The target is a two-domain glycosyltransferase from Gammaproteobacteria, possibly represented here by just one domain. The binder is an antibody Fv, numbered sequentially along each chain.

Target sequence: MSNRLSVVMIAKNAADLLPDCLGSVSWADEIIVLDSGSTDNTVELARGLGAQVYTHTDWRGYGIQRQRAQDYATGDWVFDDRYR

Starting design: VH: QVQLVQSGAEVKKPGASVKVSCKASGYTFTSHFMHWVRQAPGQGLEWMGTIVTSVGVTNYAQKFQGRVSMTRDTSTSTVYMELSSLRYEDTAVYYCARDLSNGSSSPTSYFYIALDYWGQGTLVTVSS VL: QSVLTQPASVSGSPGQSITISCTGTSSDVLGNKPVSWYQQHPGKAPKLMIYENSKRPSGVSSRFSGSKSGNTASLTISGLQAEDEADYYCFSLVLFRTYVFGGGTKLTVL

Backbone model:
């Protein structure tokens, strides 16, 4: 058994912040990025940095997007990391 | 036609470094990540790392962290992999392999890797 | 030592169907992570056969199919032919943001 930690993030058009944000959670066993419909390099960078990226553009509120992100996590512990 | 052409075979001594090049043609270089994969004689495939060709950001396998450097030159559509502090067990064929840039058929998922085109391989021999 | 376990070898006769498995070493290794499959003939670079569990790239025979259920992915080759004799590798994102190949399976056509 492992004590795996998943970090989940919601993102849109966050390409210039994403390398630092993902670097700050490099200790996590799994990183989930839920993309809300980015038009910049957000998805490309998140993938390239080893995150699991999912896109949901049908915005039905922050709570639903957070739940979608958390539902993809497979770790024993889940950390919800919020950033711009 | 997509092509990945790698530099020629190299013989190195333990403790040296090697830099292998991979020149891409036939597609938009910055629209696809590039990966490096190696294969020791008689053994399986081993993923070494990924470079995001548009911006140069890298993700290395933990085993190689500190010894590997991946770079690219967008003006020549070329990626490079440099492995330092070579050991005998680093003897292998080194491949560059292109990521399938829009390989997700699902609009809700972008987290997979598929290596759709491969270079011909570069044999690096570490020998006294 | 790969966290993706494949049988070392499988064999079949021409015309038969065979299946090569790829299983994560624990129930959460593969989970929801897509798998791709590669064929490698001796002395040649690998070739992508299946991606996203079940999709075939252009130019790959429909005799090759892939599936995934839980922590196990499968590559199935129907109508086995002599040229299918090769090594086969699965590949996926696993723990620690690391991509890993399975140990490989040698397919022999008898």
């Amino acid at each position: 058994m492992s004590n795996r930690l998943s970090v989940v993030m919601i993102a849109k058009n966050a390409a210039d912040l994403l390398p630092d944000c993902l670097g700050s959670v490099s200790w996590a066993d799994e990183i989930i990025v839920l993309d809300s419909g980015s038009t910049d390099n957000t998805v490309e960078l998140a993938r390239g940095l080893g995150a699991q990226v999912y896109t949901h553009t049908d915005w039905r509120g922050y709570g639903i997007q957070r739940q979608r992100a958390q539902d993809y996590a497979t770790g024993d512990w889940v950390f919800d990391d919020r950033y711009r | 036609q997509v092509q990945l052409v790698q530099s020629g075979a190299e013989v190195k001594k333990p403790g040296a470094s090697v830099k292998v090049s991979c020149k891409a043609s036939g597609y938009t270089f910055t629209s696809h990540f590039m990966h490096w994969v190696r294969q020791a004689p008689g053994q399986g495939l081993e993923w070494m790392g990924t470079i995001v060709t548009s911006v140069g950001v890298t993700n290395y396998a933990q085993k190689f962290q500190g010894r590997v450097s991946m770079t690219r030159d967008t003006s020549t559509s070329t990626v490079y992999m440099e492995l330092s502090s070579l050991r005998y067990e680093d003897t292998a064929v080194y491949y560059c392999a292109r990521d399938l840039s829009n390989g997700s058929s699902s609009p809700t998922s972008y987290f997979y890797i598929a290596l759709d085109y491969w270079g011909q391989g570069t044999l690096v021999t570490v020998s006294s | 030592q790969s966290v993706l376990t494949q049988p070392a070898s499988v064999s079949g006769s021409p015309g038969q169907s065979i299946t090569i498995s790829c299983t994560g070493t624990s129930s959460d290794v593969l989970g929801n992570k897509p798998v791709s499959w590669y064929q490698q003939h001796p002395g040649k670079a690998p070739k992508l056969m299946i991606y996203e569990n079940s999709k075939r790239p252009s130019g790959v025979s429909s005799r090759f199919s892939g599936s995934k259920s839980g922590n196990t992915a499968s590559l199935t080759i129907s109508g086995l032919q002599a040229e299918d004799e090769a090594d086969y590798y699965c590949f996926s994102l696993v723990l620690f943001r690391t991509y890993v190949f399975g140990g490989g399976t040698k397919l022999t056509v008898l």

The site spans a target helix carrying E44 to L49, a strand running from Q52 to H56, and a charged patch comprising R4, D29 and E30. The heavy chain starts on the helix and strand, with its D99 salt-bridged to target R47, while the light chain covers the patch. Every structure and outcome here is a computed prediction, and none comes from measurement.

## Mutant 1

Q: What does heavy-chain V52I/S101G do to the starting design?

A: It ranks higher and becomes the current lead. The larger I52 keeps contact with target G48 and trades E44 for L45, plausibly a better hydrophobic match. Heavy-chain position 101 only grazes target R47 before and after, while heavy-chain S109 gains contact with target Y54. Neither mutation can be credited alone.

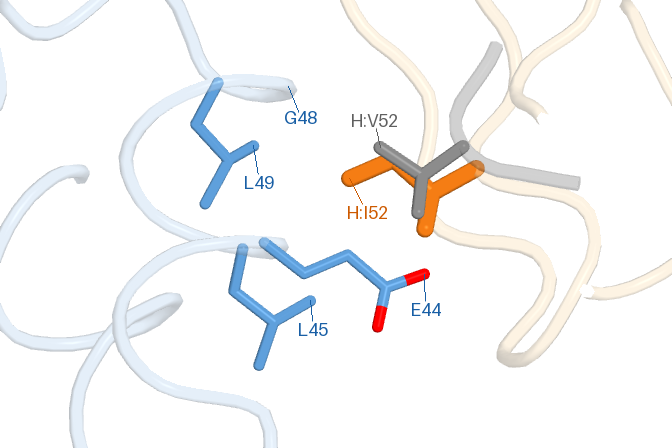
Heavy-chain V52I, with the old side chain gray, the new one orange and target E44, L45, G48 and L49 blue. In every panel, a dashed line is a polar contact in that particular model; a bond that most other predictions lack is treated as absent in the text.

## Mutant 2

Q: How does heavy-chain F33D/Y112I fare?

A: It ranks far below the current lead, with no reliable pose. In the lead, heavy-chain F33 rests on target E44, R47 and G48, and the heavy-chain Y112 backbone hydrogen-bonds to target R47. Aspartate may sacrifice packing and repel target E44, although Y112I could also contribute.

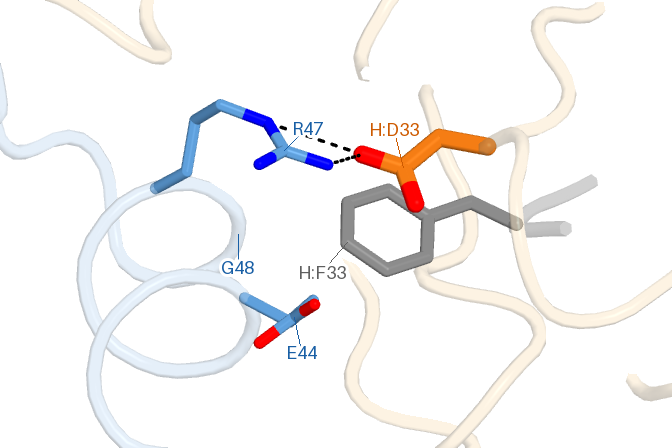
Heavy-chain F33D with target E44, R47 and G48.

## Mutant 3

Q: What follows from heavy-chain F33I/F111L?

A: The pair is predicted to be strongly deleterious, and its placement is uncertain. It removes two aromatic rings, one from the target helix and one from target Q52 and Y54. The branched replacements may fit poorly, but there are no dependable new contacts to check.

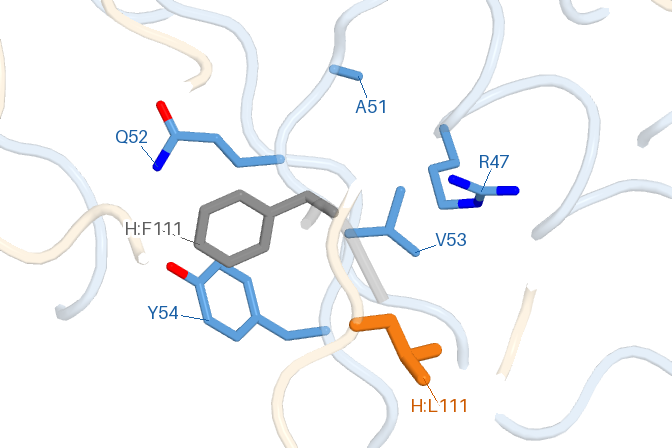
Heavy-chain F111L overlaid on the earlier design's pose, beside target R47 and A51 to Y54.

## Mutant 4

Q: What about heavy-chain F33L/F111H?

A: Predicted binding is stronger, and both mutations are kept. Heavy-chain L33 retains target E44 and R47. Where phenylalanine lay against target Q52 and Y54, histidine meets V43, R47, V53, Y54 and T55, pairing backbones with V53 and hydrogen-bonding to T55. Heavy-chain P107 also bonds to target T57, though light-chain F96 loses some packing. Closer pairing of CDR-H3 with the target strand may explain the joint gain.

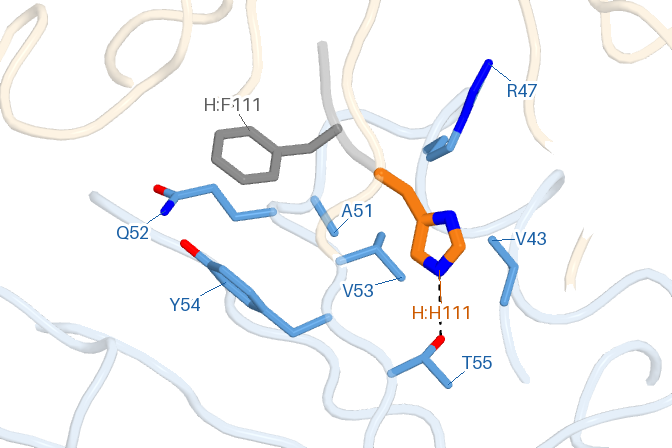
Heavy-chain F111H among target V43, R47 and A51 to T55.

## Mutant 5

Q: How does heavy-chain P107A with light-chain Y99K compare?

A: It is predicted to be neutral, so the current lead stays. Alanine loses one of proline's bonds to target T57 but keeps the backbone pairing. Light-chain Y99 bonds to the target R47 backbone and rests on G50, whereas lysine only brushes them, suggesting that these tyrosine contacts are dispensable here.

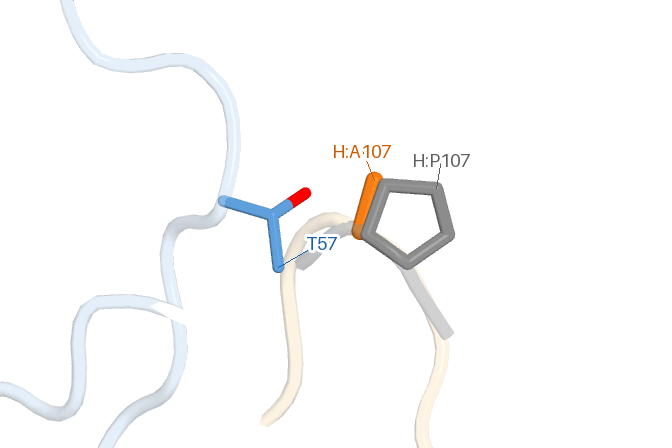
Heavy-chain P107A beside target T57.

## Mutant 6

Q: What happens with heavy-chain H111L and light-chain K33F?

A: This mutant ranks far worse and cannot be placed with confidence. Leucine lacks the polar ring of heavy-chain H111, which bridges the target helix and strand. Light-chain K33 lies against target Q52, a polar neighbor that may suit phenylalanine poorly. Either mutation could be responsible.

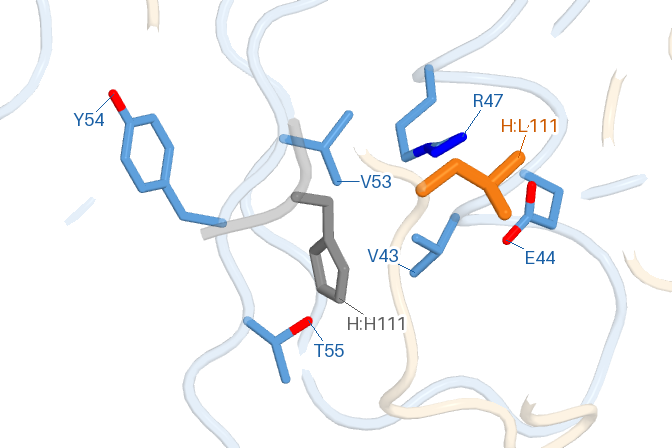
Heavy-chain H111L overlaid on the earlier design's pose, with target V43, E44, R47 and V53 to T55.

## Mutant 7

Q: Where does heavy-chain S109H/H111A rank?

A: About level with the current lead, and it is not adopted. Alanine keeps contact with target R47 and backbone pairing with V53, but gives up V43, Y54 and T55. Heavy-chain H109 retains serine's backbone bond to target T55 and adds packing there. That may compensate, or backbone pairing may matter more than the lost ring.

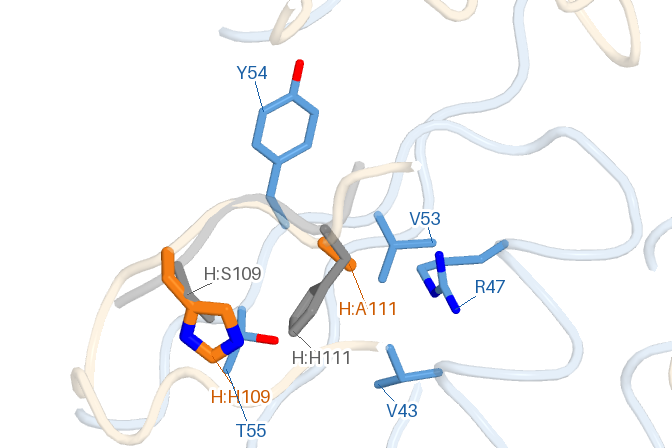
Heavy-chain S109H/H111A with target V43, R47 and V53 to T55.

## Mutant 8

Q: What is the effect of heavy-chain Y110I?

A: It is predicted to be beneficial and joins the current lead. Both side chains lie against target Y54, but heavy-chain N102 now touches target V43 and hydrogen-bonds to R47. Beta-branched isoleucine favors an extended backbone, so it may help by settling the surrounding loop.

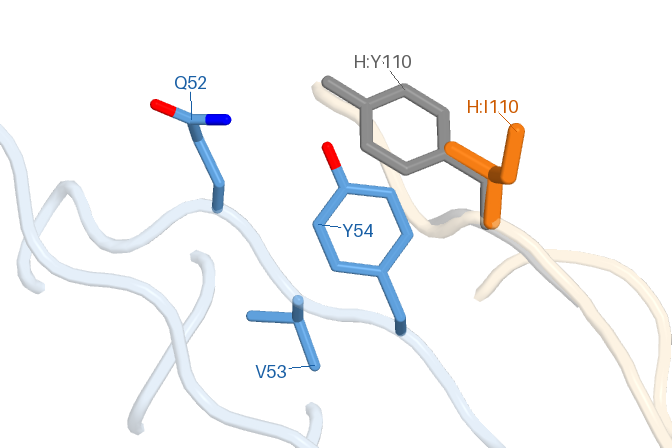
Heavy-chain Y110I beside target Q52, V53 and Y54.

## Mutant 9

Q: How does heavy-chain Y112K perform?

A: Predicted binding is weaker. The backbone bond to target R47 survives, but heavy-chain I113 loses target R47 and light-chain Y99 loses target G50, despite gains elsewhere. A positive charge may be unwelcome near the target arginine.

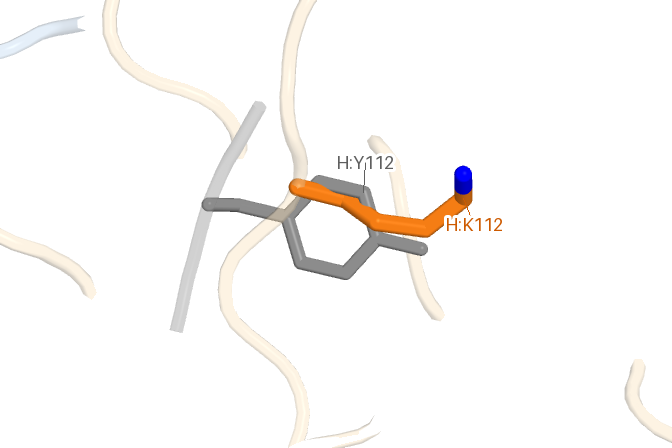
Heavy-chain Y112K, with no target residue close enough to be drawn.

## Mutant 10

Q: What comes of heavy-chain L33Y with light-chain R97W?

A: It ranks far lower, and no trustworthy pose emerges. In the current lead, heavy-chain L33 sits on target E44 and R47, while light-chain R97 bonds to the target L49 backbone and touches G50. Either bulky ring might crowd the helix or its end.

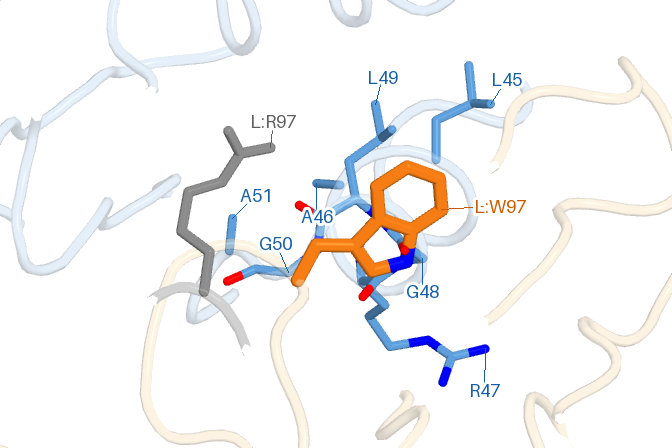
Light-chain R97W overlaid on the earlier design's pose, with target L45 to A51.

## Mutant 11

Q: What does light-chain L95V/Y99W do?

A: Its predicted effect is neutral, and the current lead stands. The shorter valine loses leucine's contact with target R4 and only skims D29. Tryptophan still covers target G50 but lacks tyrosine's bond to the R47 backbone. New contacts, including a bond from light-chain N32 to target Y72, may offset these losses.

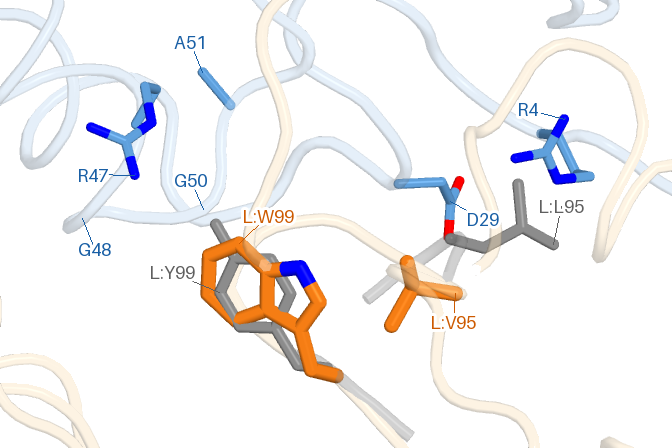
Light-chain L95V/Y99W with target R4, D29, R47 and G50.

## Mutant 12

Q: How does heavy-chain S109H/I110F fare?

A: It ranks worse. Histidine adds packing on target T55, and phenylalanine spreads from target Y54 onto Q52 and V53. However, heavy-chain N102 loses target V43 and R47. Those contacts arrived with Y110I, so an aromatic residue at that position may shape the loop less favorably.

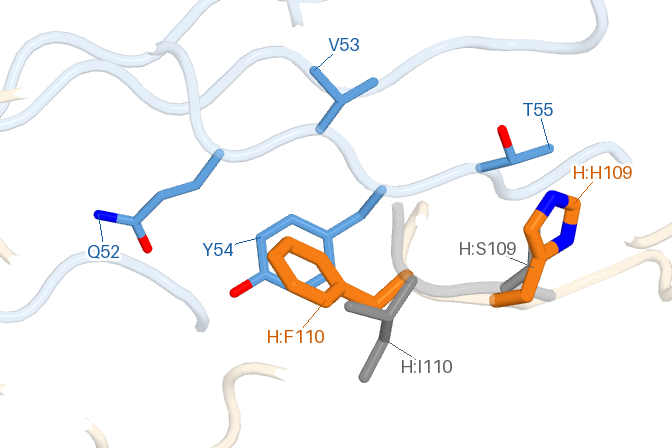
Heavy-chain S109H/I110F along target Q52 to T55.

## Mutant 13

Q: What about heavy-chain H111Y with light-chain L93T?

A: Predicted binding is much weaker. Tyrosine keeps histidine's bonds to target V53 and T55 but leaves Y54. Threonine has no stable contact where leucine met target G50 and Q52, and heavy-chain N102 loses its hold on the helix. The cost could come from either chain.

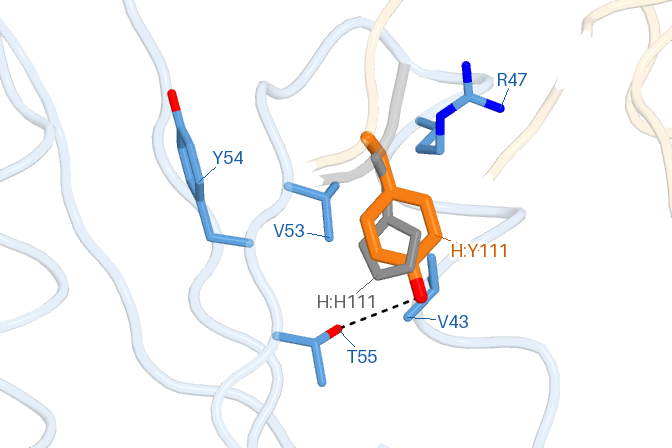
Heavy-chain H111Y with target V43, R47 and V53 to T55.

## Mutant 14

Q: Where does heavy-chain N102W/H111Y land?

A: It ranks far lower than the current lead. Tryptophan lies on target T55, giving up asparagine's contact with V43 and bond to R47. Tyrosine loses target Y54 and the bond to T55. Both H111Y mutants fall sharply, hinting that tyrosine is too large there, though neither isolates it.

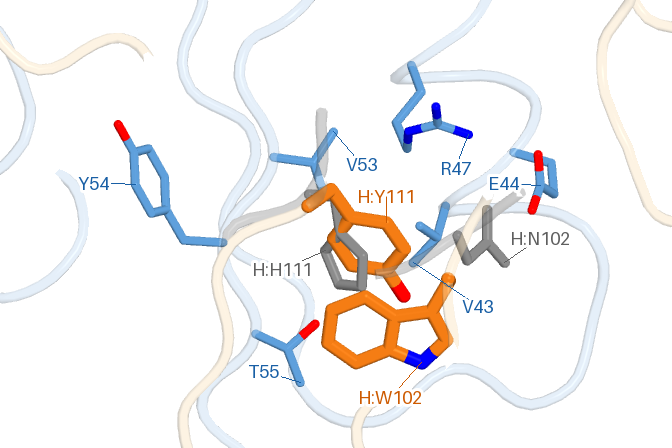
Heavy-chain N102W/H111Y with target V43, E44, R47 and V53 to T55.

## Mutant 15

Q: What happens with heavy-chain Y112E and light-chain V29L?

A: The pair ranks better and is carried forward. Heavy-chain E112 keeps the backbone bond to target R47, and the heavy-chain G101 and H111 backbones now bond to that arginine too. Light-chain L29 grazes target R4, where valine had no steady contact. Given the Y112K result, negative charge may help near target R47, but glutamate forms no salt bridge and V29L may contribute.

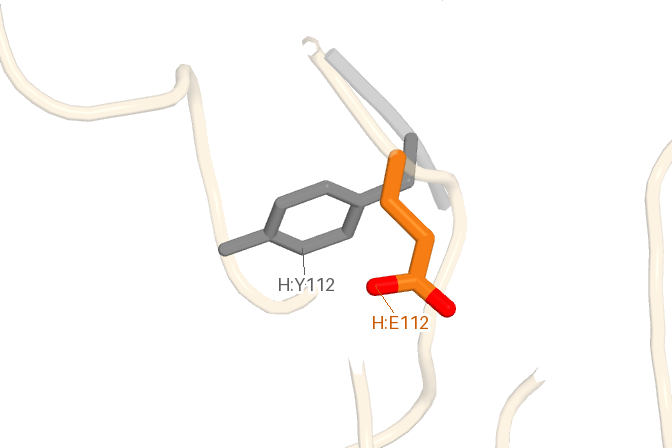
Heavy-chain Y112E, with no target residue near enough to appear.

## Mutant 16

Q: How does heavy-chain I110P with light-chain L95A compare?

A: It is predicted to be deleterious. Proline keeps target Y54 and adds Q52, but heavy-chain P107 loses backbone pairing with target T57, perhaps because the new proline constrains the loop. Alanine gives up leucine's packing against target R4 and D29, which may also cost.

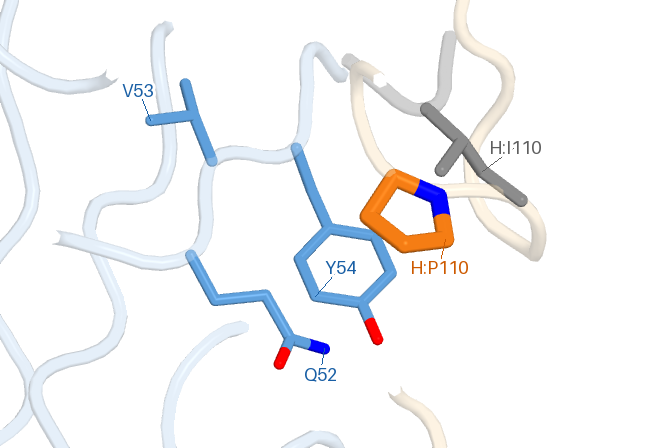
Heavy-chain I110P beside target Q52, V53 and Y54.

## The final design

The best design is mutant 15, which ranks far higher than the start and has a confidently predicted interface. It carries heavy-chain F33L/V52I/S101G/Y110I/F111H/Y112E and light-chain V29L.

Final sequence: VH: QVQLVQSGAEVKKPGASVKVSCKASGYTFTSHLMHWVRQAPGQGLEWMGTIITSVGVTNYAQKFQGRVSMTRDTSTSTVYMELSSLRYEDTAVYYCARDLGNGSSSPTSIHEIALDYWGQGTLVTVSS VL: QSVLTQPASVSGSPGQSITISCTGTSSDLLGNKPVSWYQQHPGKAPKLMIYENSKRPSGVSSRFSGSKSGNTASLTISGLQAEDEADYYCFSLVLFRTYVFGGGTKLTVL

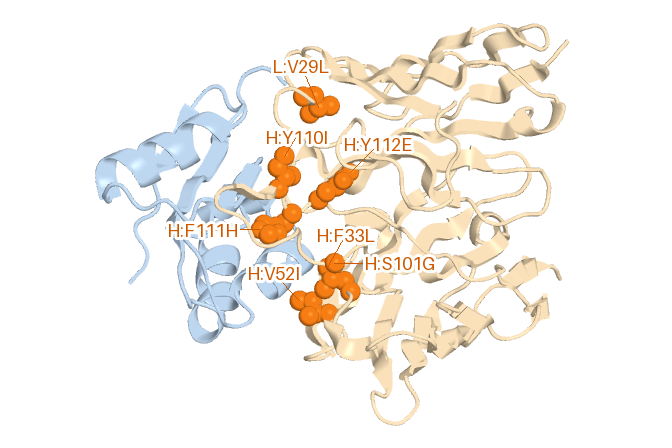
The final complex, with the target pale blue, the binder pale orange and side chains that differ from the start as orange spheres.

## What this target wants

The predictions favor a CDR-H3 that pairs backbones with the target strand, through heavy-chain positions 107, 109 and 111 against target T57, T55 and V53. Isoleucine at heavy-chain 110 is the only gain shown in isolation. At heavy-chain 111, compact, polar histidine reaches both helix and strand, though alanine is tolerated alongside S109H.

They also favor polar partners around target R47: acidic heavy-chain D99, the amide of heavy-chain N102 and nearby backbone groups, probably aided by an acid at heavy-chain 112. Aliphatic heavy-chain L33 and I52 cover the helix. Hydrophobic light-chain L93, L95 and F96 cover target Q52, R4 and I31, and light-chain K33 pairs with target E30.

In the heavy chain, the predictions argue against lysine at 112. More tentatively, since these came paired with other mutations, they disfavor phenylalanine or proline at 110, leucine or tyrosine at 111, tryptophan at 102, and aspartate, isoleucine or tyrosine at 33.